Engineer: How does an antibody grip a largely helical surface where leucines and isoleucines lie among charged side chains? It has to cover the greasy patches without stranding the charges. The target is a bacterial DUF5615 domain-containing protein, and the binder is an Fv.

The target sequence: MKLLLDQGLPRSTAILLRELGIDTIHIGEIGLSEAEDTEIIKMAREEGRVVVTLDADFHTLLALDEATFPSVIRIRIERLRAPALTELLLKVIDECEEELQQGAAVTIEPSRIRIRRLPLLPDV

The starting design: VH: QVQLQESGPGLVKPSQTLSLTCSFSGFDEYLDSLHFGWIRQPSGKGLEWLAHIDEDDDTYYNPSLKSRLTISKDTSKNQVSLKITSVTAADTAVYFCARDVTSPSLGLSWGQGTLVTVSS VL: DIQMTQSTSSLSASVGDRVTITCRASQSIDNRLNWYQQKPGKAVKLLIYWRNFLHSGVPSRFSGSGSGTDYTLTISSLQQEDFATYFCQQGYSVPVTFGQGTKLEIK

The two are predicted to dock like this:
């Protein structure tokens, strides 16, 4: 499984996950610190990466495009430092790998993990 | 390439304080995220976890030795230290430092170890 | 405290053999089981973490399995460099505890 970490997340989490054998990049490592969400989605899709973000807008963009990929993990837990975020992402991979490989929007809250299979459907 | 190197006194007399230092390098870009631990191995025996210090300098100790142990970290010197007070022959072991990413502990990278002998 | 038991202290095998090493926890550890390799004069090396995650740079002939209290390390085709002592370790609760080790020897 390959991950792409959005700018709002600690850069060192990508380093820790790579040490753990998980192919991970942070957008700041490739010079895309100011990239728009649509650019991030396009690059993740082209490289087969799951996007990890704090931002709600990725769910909206995926729904508007009726996209089946990339999968997205949205973190709604505040003040996570790199080691705690690393452990959280390992747990999400361990529990949700099949869904993430098939196309899913996953939201992580303090007390639960919510999973919606892609494509997301707007209120029609 | 993460490098950890233990240093210690080699020989310590009973009742003295054992002081160990672990020097680390190759971590420049995420030093503030580093966790460290100490593990020991008596000759011909298993591994015993001693202590852990996280990125916020919170400390965790093996309860069986807690009153005798102090772990500390000095990031300005790239060092982690362990002190063990009131040593006995039972404290004779190879001492390892290890780098860690989770709590309680996962020994991601280990030093090569330093032998400490407690003998009168 | 969670006790970790490796019921076999020494195991003899030949190059090319499939080898399994077992580890039992005194209570459920929710797959927080790690495997380490130790060779004389070498740093201890992490092989497997969280039951079945392969650490970076570890050969694919190493694998882990199990759940609850019972865990297994498997080497699918033993190589000469794999003769070492193997430890399991629970990372579920403090104090962190290790199995006593299984020494894998040439037969």
């Amino acid at each position: 499984m390959k991950l792409l970490l959005d700018q709002g997340l600690p850069r060192s989490t990508a380093i820790l996950l790579r040490e753990l054998g998980i192919d991970t990049i942070h957008i700041g490592e490739i010079g895309l610190s100011e990239a728009e969400d649509t650019e991030i989605i396009k690059m993740a899709r082209e490289e087969g990466r799951v996007v990890v973000t704090l931002d709600a807008d990725f769910h909206t963009l995926l729904a508007l495009d009726e996209a089946t990929f990339p999968s997205v993990i949205r973190i709604r837990i505040e003040r996570l430092r790199a080691p705690a975020l690393t452990e959280l992402l390992l747990k999400v991979i361990d529990e949700c790998e099949e869904e993430l490989q098939q196309g899913a929007a996953v939201t992580i809250e303090p007390s639960r993990i919510r999973i919606r299979r892609l494509p997301l459907l707007p209120d029609v | 390439q993460v490098q950890l190197q233990e240093s210690g006194p080699g020989l310590v007399k009973p009742s003295q304080t054992l002081s160990l230092t672990c020097s680390f390098s190759g971590f420049d870009e995420y030093l503030d995220s580093l966790h460290f631990g100490w593990i020991r191995q008596p000759s011909g025996k298993g591994l015993e976890w001693l202590a852990h210090i996280d990125e916020d300098d919170d400390t965790y100790y093996n309860p069986s030795l807690k009153s005798r142990l102090t772990i500390s970290k000095d990031t300005s010197k790239n060092q982690v230290s362990l002190k063990i007070t009131s040593v006995t022959a039972a404290d004779t072991a190879v001492y390892f430092c290890a780098r860690d990413v989770t709590s309680p502990s996962l020994g991601l990278s280990w030093g090569q170890g330093t032998l400490v002998t407690v003998s009168s | 405290d969670i006790q970790m038991t490796q019921s076999t202290s020494s195991l003899s095998a030949s190059v090319g053999d499939r080898v399994t090493i077992t580890c039992r926890a005194s209570q459920s550890i929710d797959n927080r089981l790690n495997w380490y390799q130790q060779k004389p004069g070498k740093a201890v090396k992490l092989l497997i973490y969280w039951r079945n995650f392969l650490h970076s740079g570890v050969p694919s002939r190493f694998s882990g399995s199990g759940s609850g209290t019972d865990y297994t390390l498997t080497i699918s085709s033993l190589q000469q460099e794999d003769f070492a002592t193997y430890f399991c370790q629970q990372g579920y609760s403090v104090p962190v505890t290790f199995g006593q080790g299984t020494k894998l020897e040439i037969k």

Analyst: Structures and outcomes here are computed rather than measured, with each binding change reflecting how a model rates that variant's predicted interface. HC and LC mark the binder's heavy and light chains, numbered sequentially rather than by an antibody scheme.

Engineer: The first step pairs LC Y49D with LC H55A. Framework Tyr49 lies against target Leu20 and Leu90 and hydrogen-bonds to the Leu20 backbone, while His55 in CDR-L2 bonds to the backbone of target Glu19. Would the pair make binding worse or better?

Analyst: Far worse, by prediction. The variant has no reliable placement, so its contacts are unknown. Losing an aromatic ring and the backbone hydrogen bonds plausibly hurts, but the two substitutions cannot be separated.

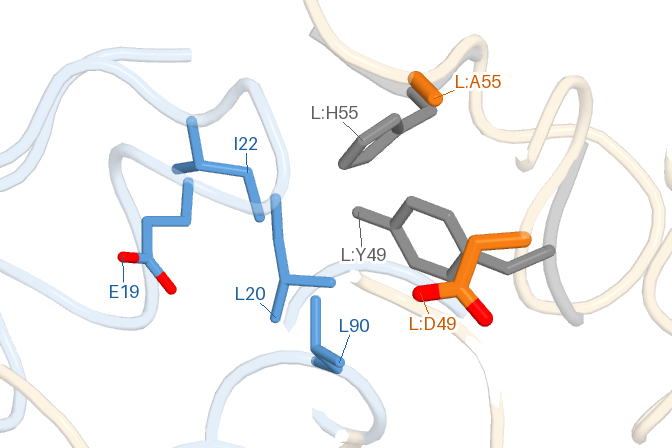
LC Y49D and H55A laid onto the earlier pose, with old side chains in gray, new ones in orange, and target Glu19, Leu20, Ile22 and Leu90 in blue. Here and below, any dashes link polar atoms that lie close in one sampled model; the text goes by what most predictions agree on, which may be fewer bonds.

Engineer: LC Phe53 in CDR-L2 rests on target Leu90, Ile93 and Asp94. If the current lead, still the starting design, acquires LC F53K, which way does binding move?

Analyst: Downward, the model predicts, and it cannot settle on a pose. Lysine may cover that partly nonpolar patch less well than the ring, despite the acid nearby.

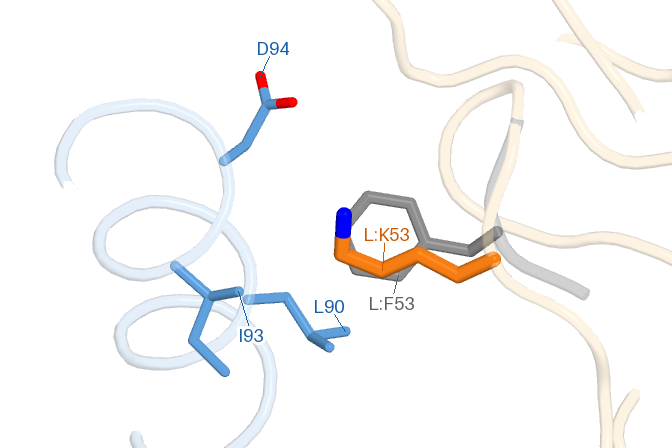
LC F53K with target Leu90, Ile93 and Asp94.

Engineer: HC Leu108 in CDR-H3 sits against target Glu19 and Leu20. Any binding penalty from HC L108P?

Analyst: Yes, a large predicted penalty, with no dependable structure to inspect. Proline may give up leucine's packing and also constrain the loop backbone.

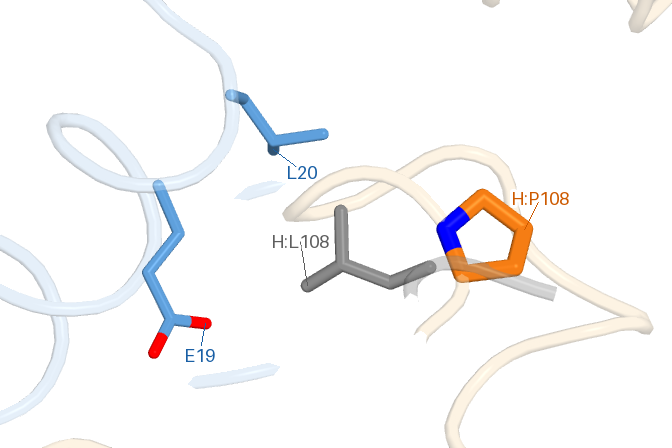
HC L108P laid onto the earlier pose, with target Glu19 and Leu20.

Engineer: If HC L108Y replaces that same leucine beside target Glu19 and Leu20, does binding suffer?

Analyst: Yes, predicted binding suffers badly, and the pose is again uncertain. Since both proline and a bulky aromatic lose, I infer that this position favors leucine's particular size and shape.

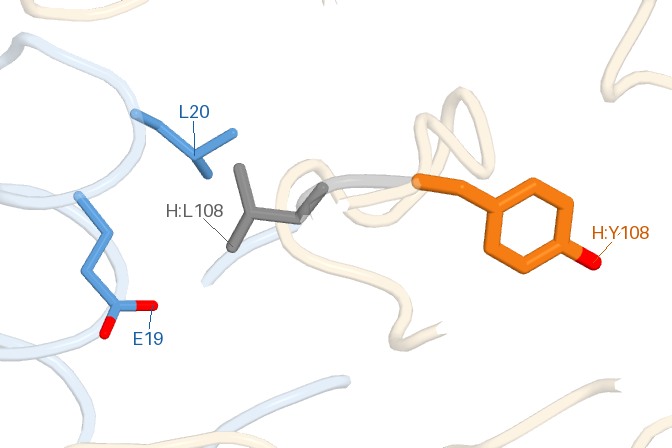
HC L108Y laid onto the earlier pose, with target Glu19 and Leu20.

Engineer: HC Tyr30 in CDR-H1 contacts target Ser12, Ile15 and Leu16 and hydrogen-bonds to Glu19. LC Phe53 still covers target Leu90, Ile93 and Asp94. Is HC Y30D with LC F53R a gain or a loss?

Analyst: A predicted loss, without trustworthy new contacts. Exchanging two aromatic rings for charges probably sacrifices packing, though this step cannot apportion the cost.

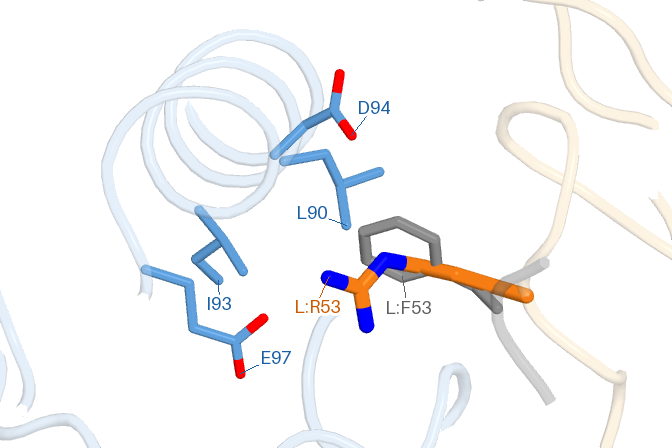
LC F53R with target Leu90, Ile93, Asp94 and Glu97.

Engineer: Would HC Y30N alone, replacing the tyrosine that meets target Ser12, Ile15, Leu16 and Glu19, make binding worse or better?

Analyst: Far worse in the model, which leaves the placement unresolved. Asparagine can form hydrogen bonds, but likely lacks the reach and broad surface that tyrosine offers this helix.

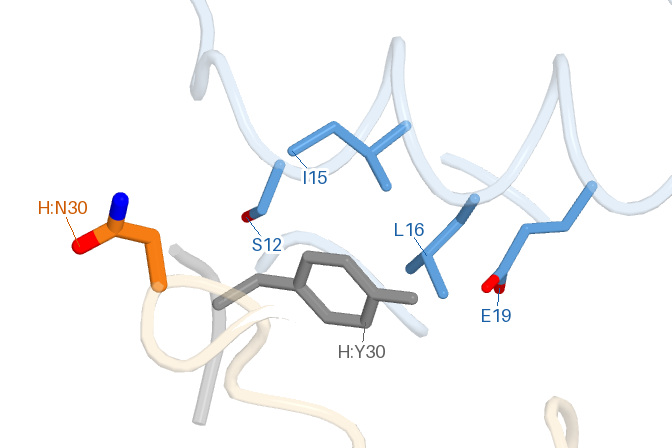
HC Y30N with target Ser12, Ile15, Leu16 and Glu19.

Engineer: HC Asp56 in CDR-H2 forms a salt bridge with target Arg81. Suppose the current lead acquires HC D56A together with LC F53R, again replacing the ring on target Leu90, Ile93 and Asp94. Where does binding go?

Analyst: Sharply upward, by prediction, and this becomes the current lead. HC Ala56 only grazes target Arg81, and LC Arg53 rests on target Ile22. HC Thr102 gains contact with target Thr86, and LC Asp30 forms a salt bridge with target Lys91, though it also nears the like-charged Glu95. HC Tyr30 loses target Leu16, and LC His55 loses its backbone bond.

Such scattered changes suggest that the binder settles differently. Neither substitution earns the credit alone, and LC F53R also belongs to an earlier losing pair.

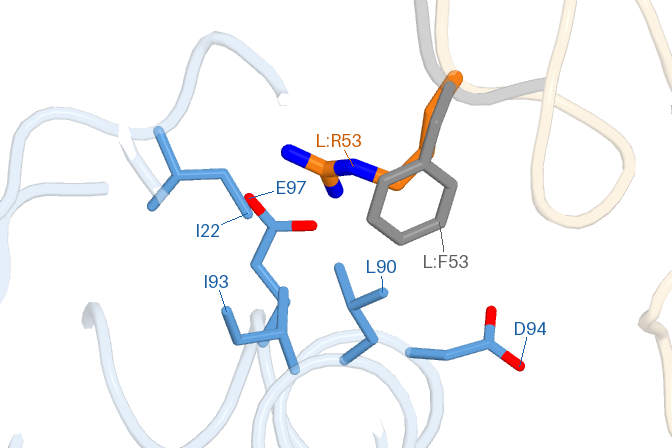
LC F53R with target Ile22, Leu90, Ile93, Asp94 and Glu97.

Engineer: LC Leu54 in CDR-L2 makes no consistent contact with the target. Any penalty from LC L54V?

Analyst: Essentially none is predicted, and no bonus either, so it is not kept. Valine also stays off the target, which may explain the tolerance. HC Tyr30 regains target Leu16 without evident benefit.

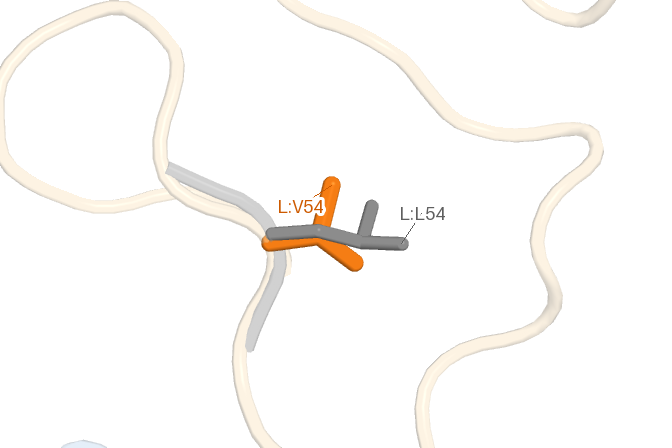
LC L54V, with no target residue close enough to be drawn.

Engineer: In the current lead, HC Tyr30 leans on target Ile15. If HC Y30D is made by itself, does binding suffer?

Analyst: Yes, modelled binding falls steeply. The aspartate holds no lasting contact. HC Glu29 picks up target Ile15 and some like-charge approaches involving LC disappear, but that does not compensate. As with asparagine, a short polar side chain seems unable to replace the ring.

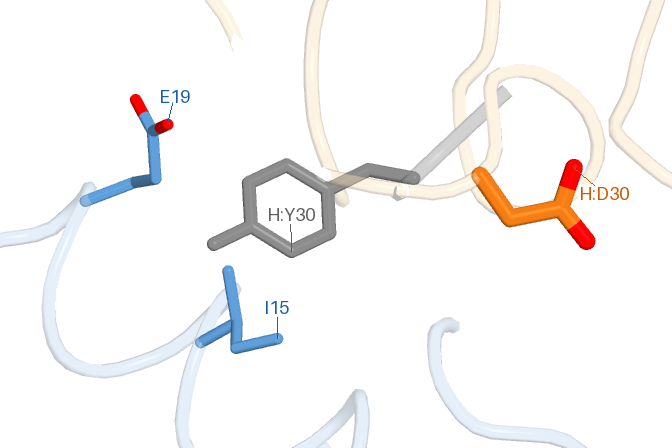
HC Y30D with target Ile15 and Glu19.

Engineer: HC Ser33 in CDR-H1 touches target Leu16 and Pro83, and HC Glu55 in CDR-H2 lies against target Arg81 and Pro83. Is HC S33M with HC E55R a gain or a loss?

Analyst: A computed loss. HC Met33 meets target Ser12 instead, and HC Arg55 keeps only target Pro83. The salt bridge from LC Asp30 to target Lys91 also goes. Extra bulk or a positive charge near target Arg81 could shift the binder, but neither is isolated.

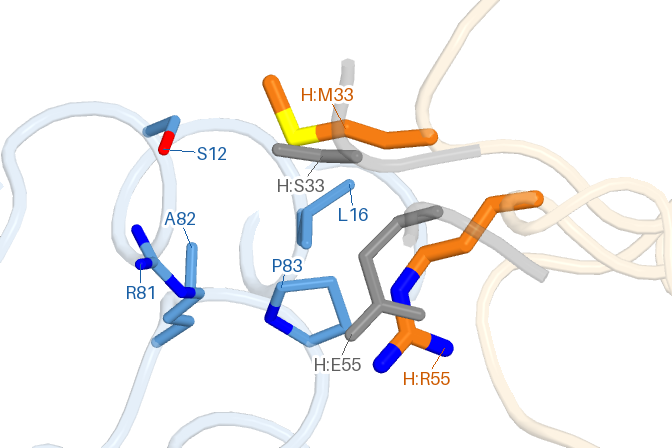
HC S33M and E55R with target Ser12, Leu16, Arg81, Ala82 and Pro83.

Engineer: HC Glu29 in CDR-H1 just brushes target Ile15. Would HC E29D make binding worse or better?

Analyst: Better, as predicted, and it joins the current lead. The aspartate skims target Ser12 and Ile15. It keeps the charge on a shorter side chain, but such faint contacts do not explain the gain.

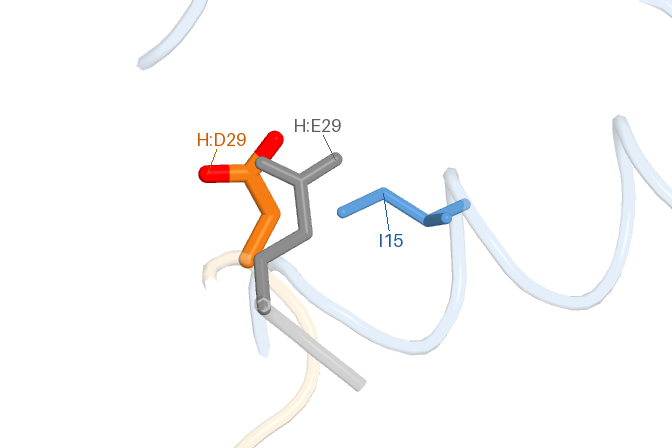
HC E29D with target Ile15.

Engineer: HC His35 in CDR-H1 now has only glancing contact with target Pro83. With HC H35Q, which way does binding move?

Analyst: Upward in the prediction, so it is carried forward too. Glutamine touches target Pro83 just as lightly. HC Asp32 loses a hydrogen bond to target Ser12, while HC Ser33 and Thr102 lose target Leu16 and Thr86, respectively. These contacts leave the improvement unexplained.

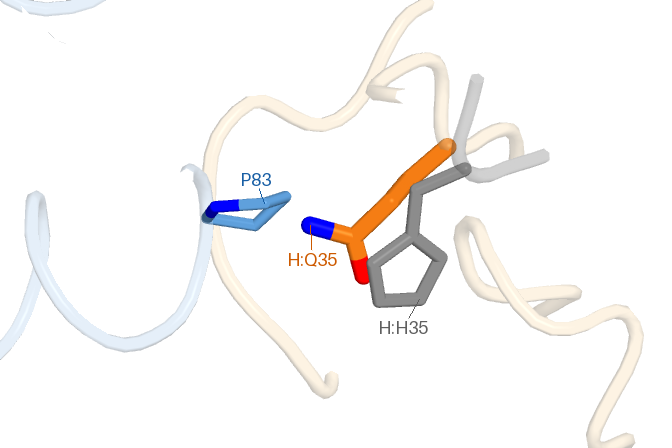
HC H35Q with target Pro83.

Engineer: HC Ser103 in CDR-H3 grazes target Glu87, and LC Arg51 in CDR-L2 forms a salt bridge with target Asp94. Any penalty from HC S103V with LC R51F?

Analyst: Yes, a heavy predicted penalty. HC Val103 still only grazes target Glu87, and LC Phe51 scarcely reaches target Asp94. The lost charge pair is a plausible cause, although the valine may contribute.

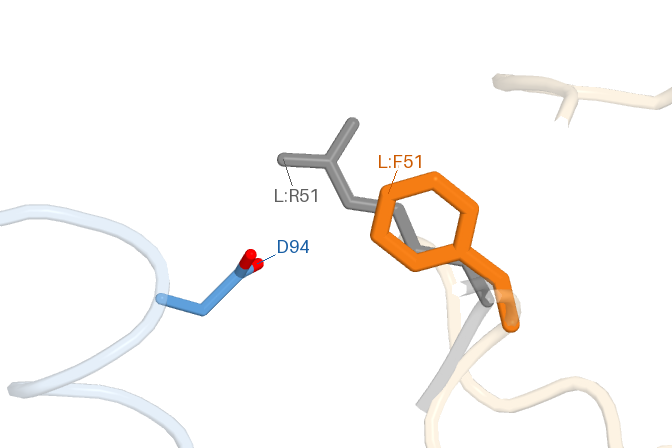
LC R51F with target Asp94.

Engineer: HC Glu55 contacts target Arg81 and Pro83, and HC Ser103 sits at the edge of target Glu87. If HC E55M and HC S103F are made, does binding suffer?

Analyst: Yes, it is expected to suffer greatly. Both new side chains keep roughly the old contacts, while HC Gln35 settles against target Pro83 and HC Tyr30 loses target Leu16. That hardly explains so large a drop. Removing the acid near target Arg81 or crowding CDR-H3 could each matter.

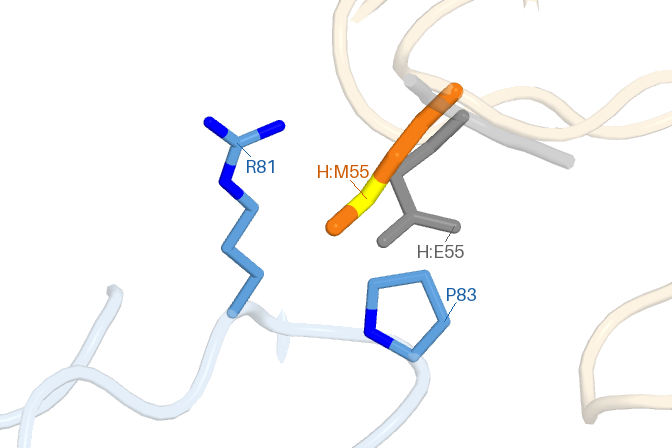
HC E55M with target Arg81 and Pro83.

Engineer: Which design ranks highest overall?

Analyst: The one carrying HC E29D, HC H35Q, HC D56A and LC F53R. Its predicted binding is far better than the start's, and its interface is modelled with confidence.

Its sequence: VH: QVQLQESGPGLVKPSQTLSLTCSFSGFDDYLDSLQFGWIRQPSGKGLEWLAHIDEADDTYYNPSLKSRLTISKDTSKNQVSLKITSVTAADTAVYFCARDVTSPSLGLSWGQGTLVTVSS VL: DIQMTQSTSSLSASVGDRVTITCRASQSIDNRLNWYQQKPGKAVKLLIYWRNRLHSGVPSRFSGSGSGTDYTLTISSLQQEDFATYFCQQGYSVPVTFGQGTKLEIK

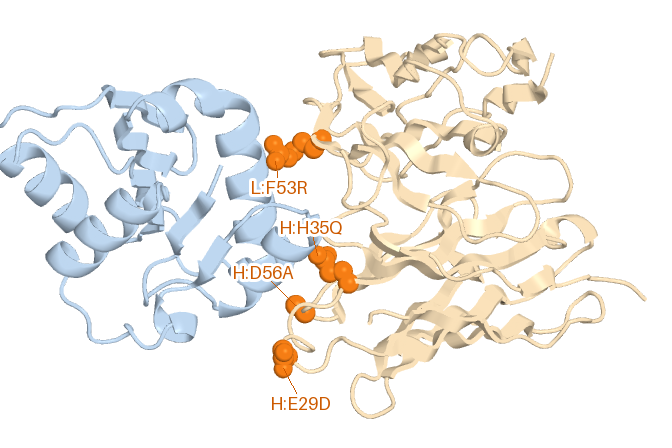
The whole final complex, with the target in pale blue, the binder in pale orange and the side chains that differ from the start as orange spheres.

Engineer: So what does this target want from a binder?

Analyst: The predictions favor aromatic and aliphatic cover for its helices: HC Tyr30 on target Ile15, Leu16 and Glu19, HC Leu108 against target Glu19, and LC Tyr49 on target Leu20 and Leu90. HC Val101 and LC Trp50 add packing, though neither is varied. Around these, the model pairs charges: HC Arg99 with target Glu19, and LC Arg32, Asp30 and Arg51 with target Glu87, Lys91 and Asp94, respectively.

They also favor HC Asp29 and Gln35 at the margins, and HC Ala56 together with LC Arg53, so not every salt bridge needs keeping. They disfavor short polar residues at HC 30, proline or tyrosine at HC 108, and lysine at LC 53. On the weaker evidence of paired substitutions, they also argue against removing LC Tyr49, LC Arg51 or HC Glu55, or enlarging HC Ser33 or Ser103.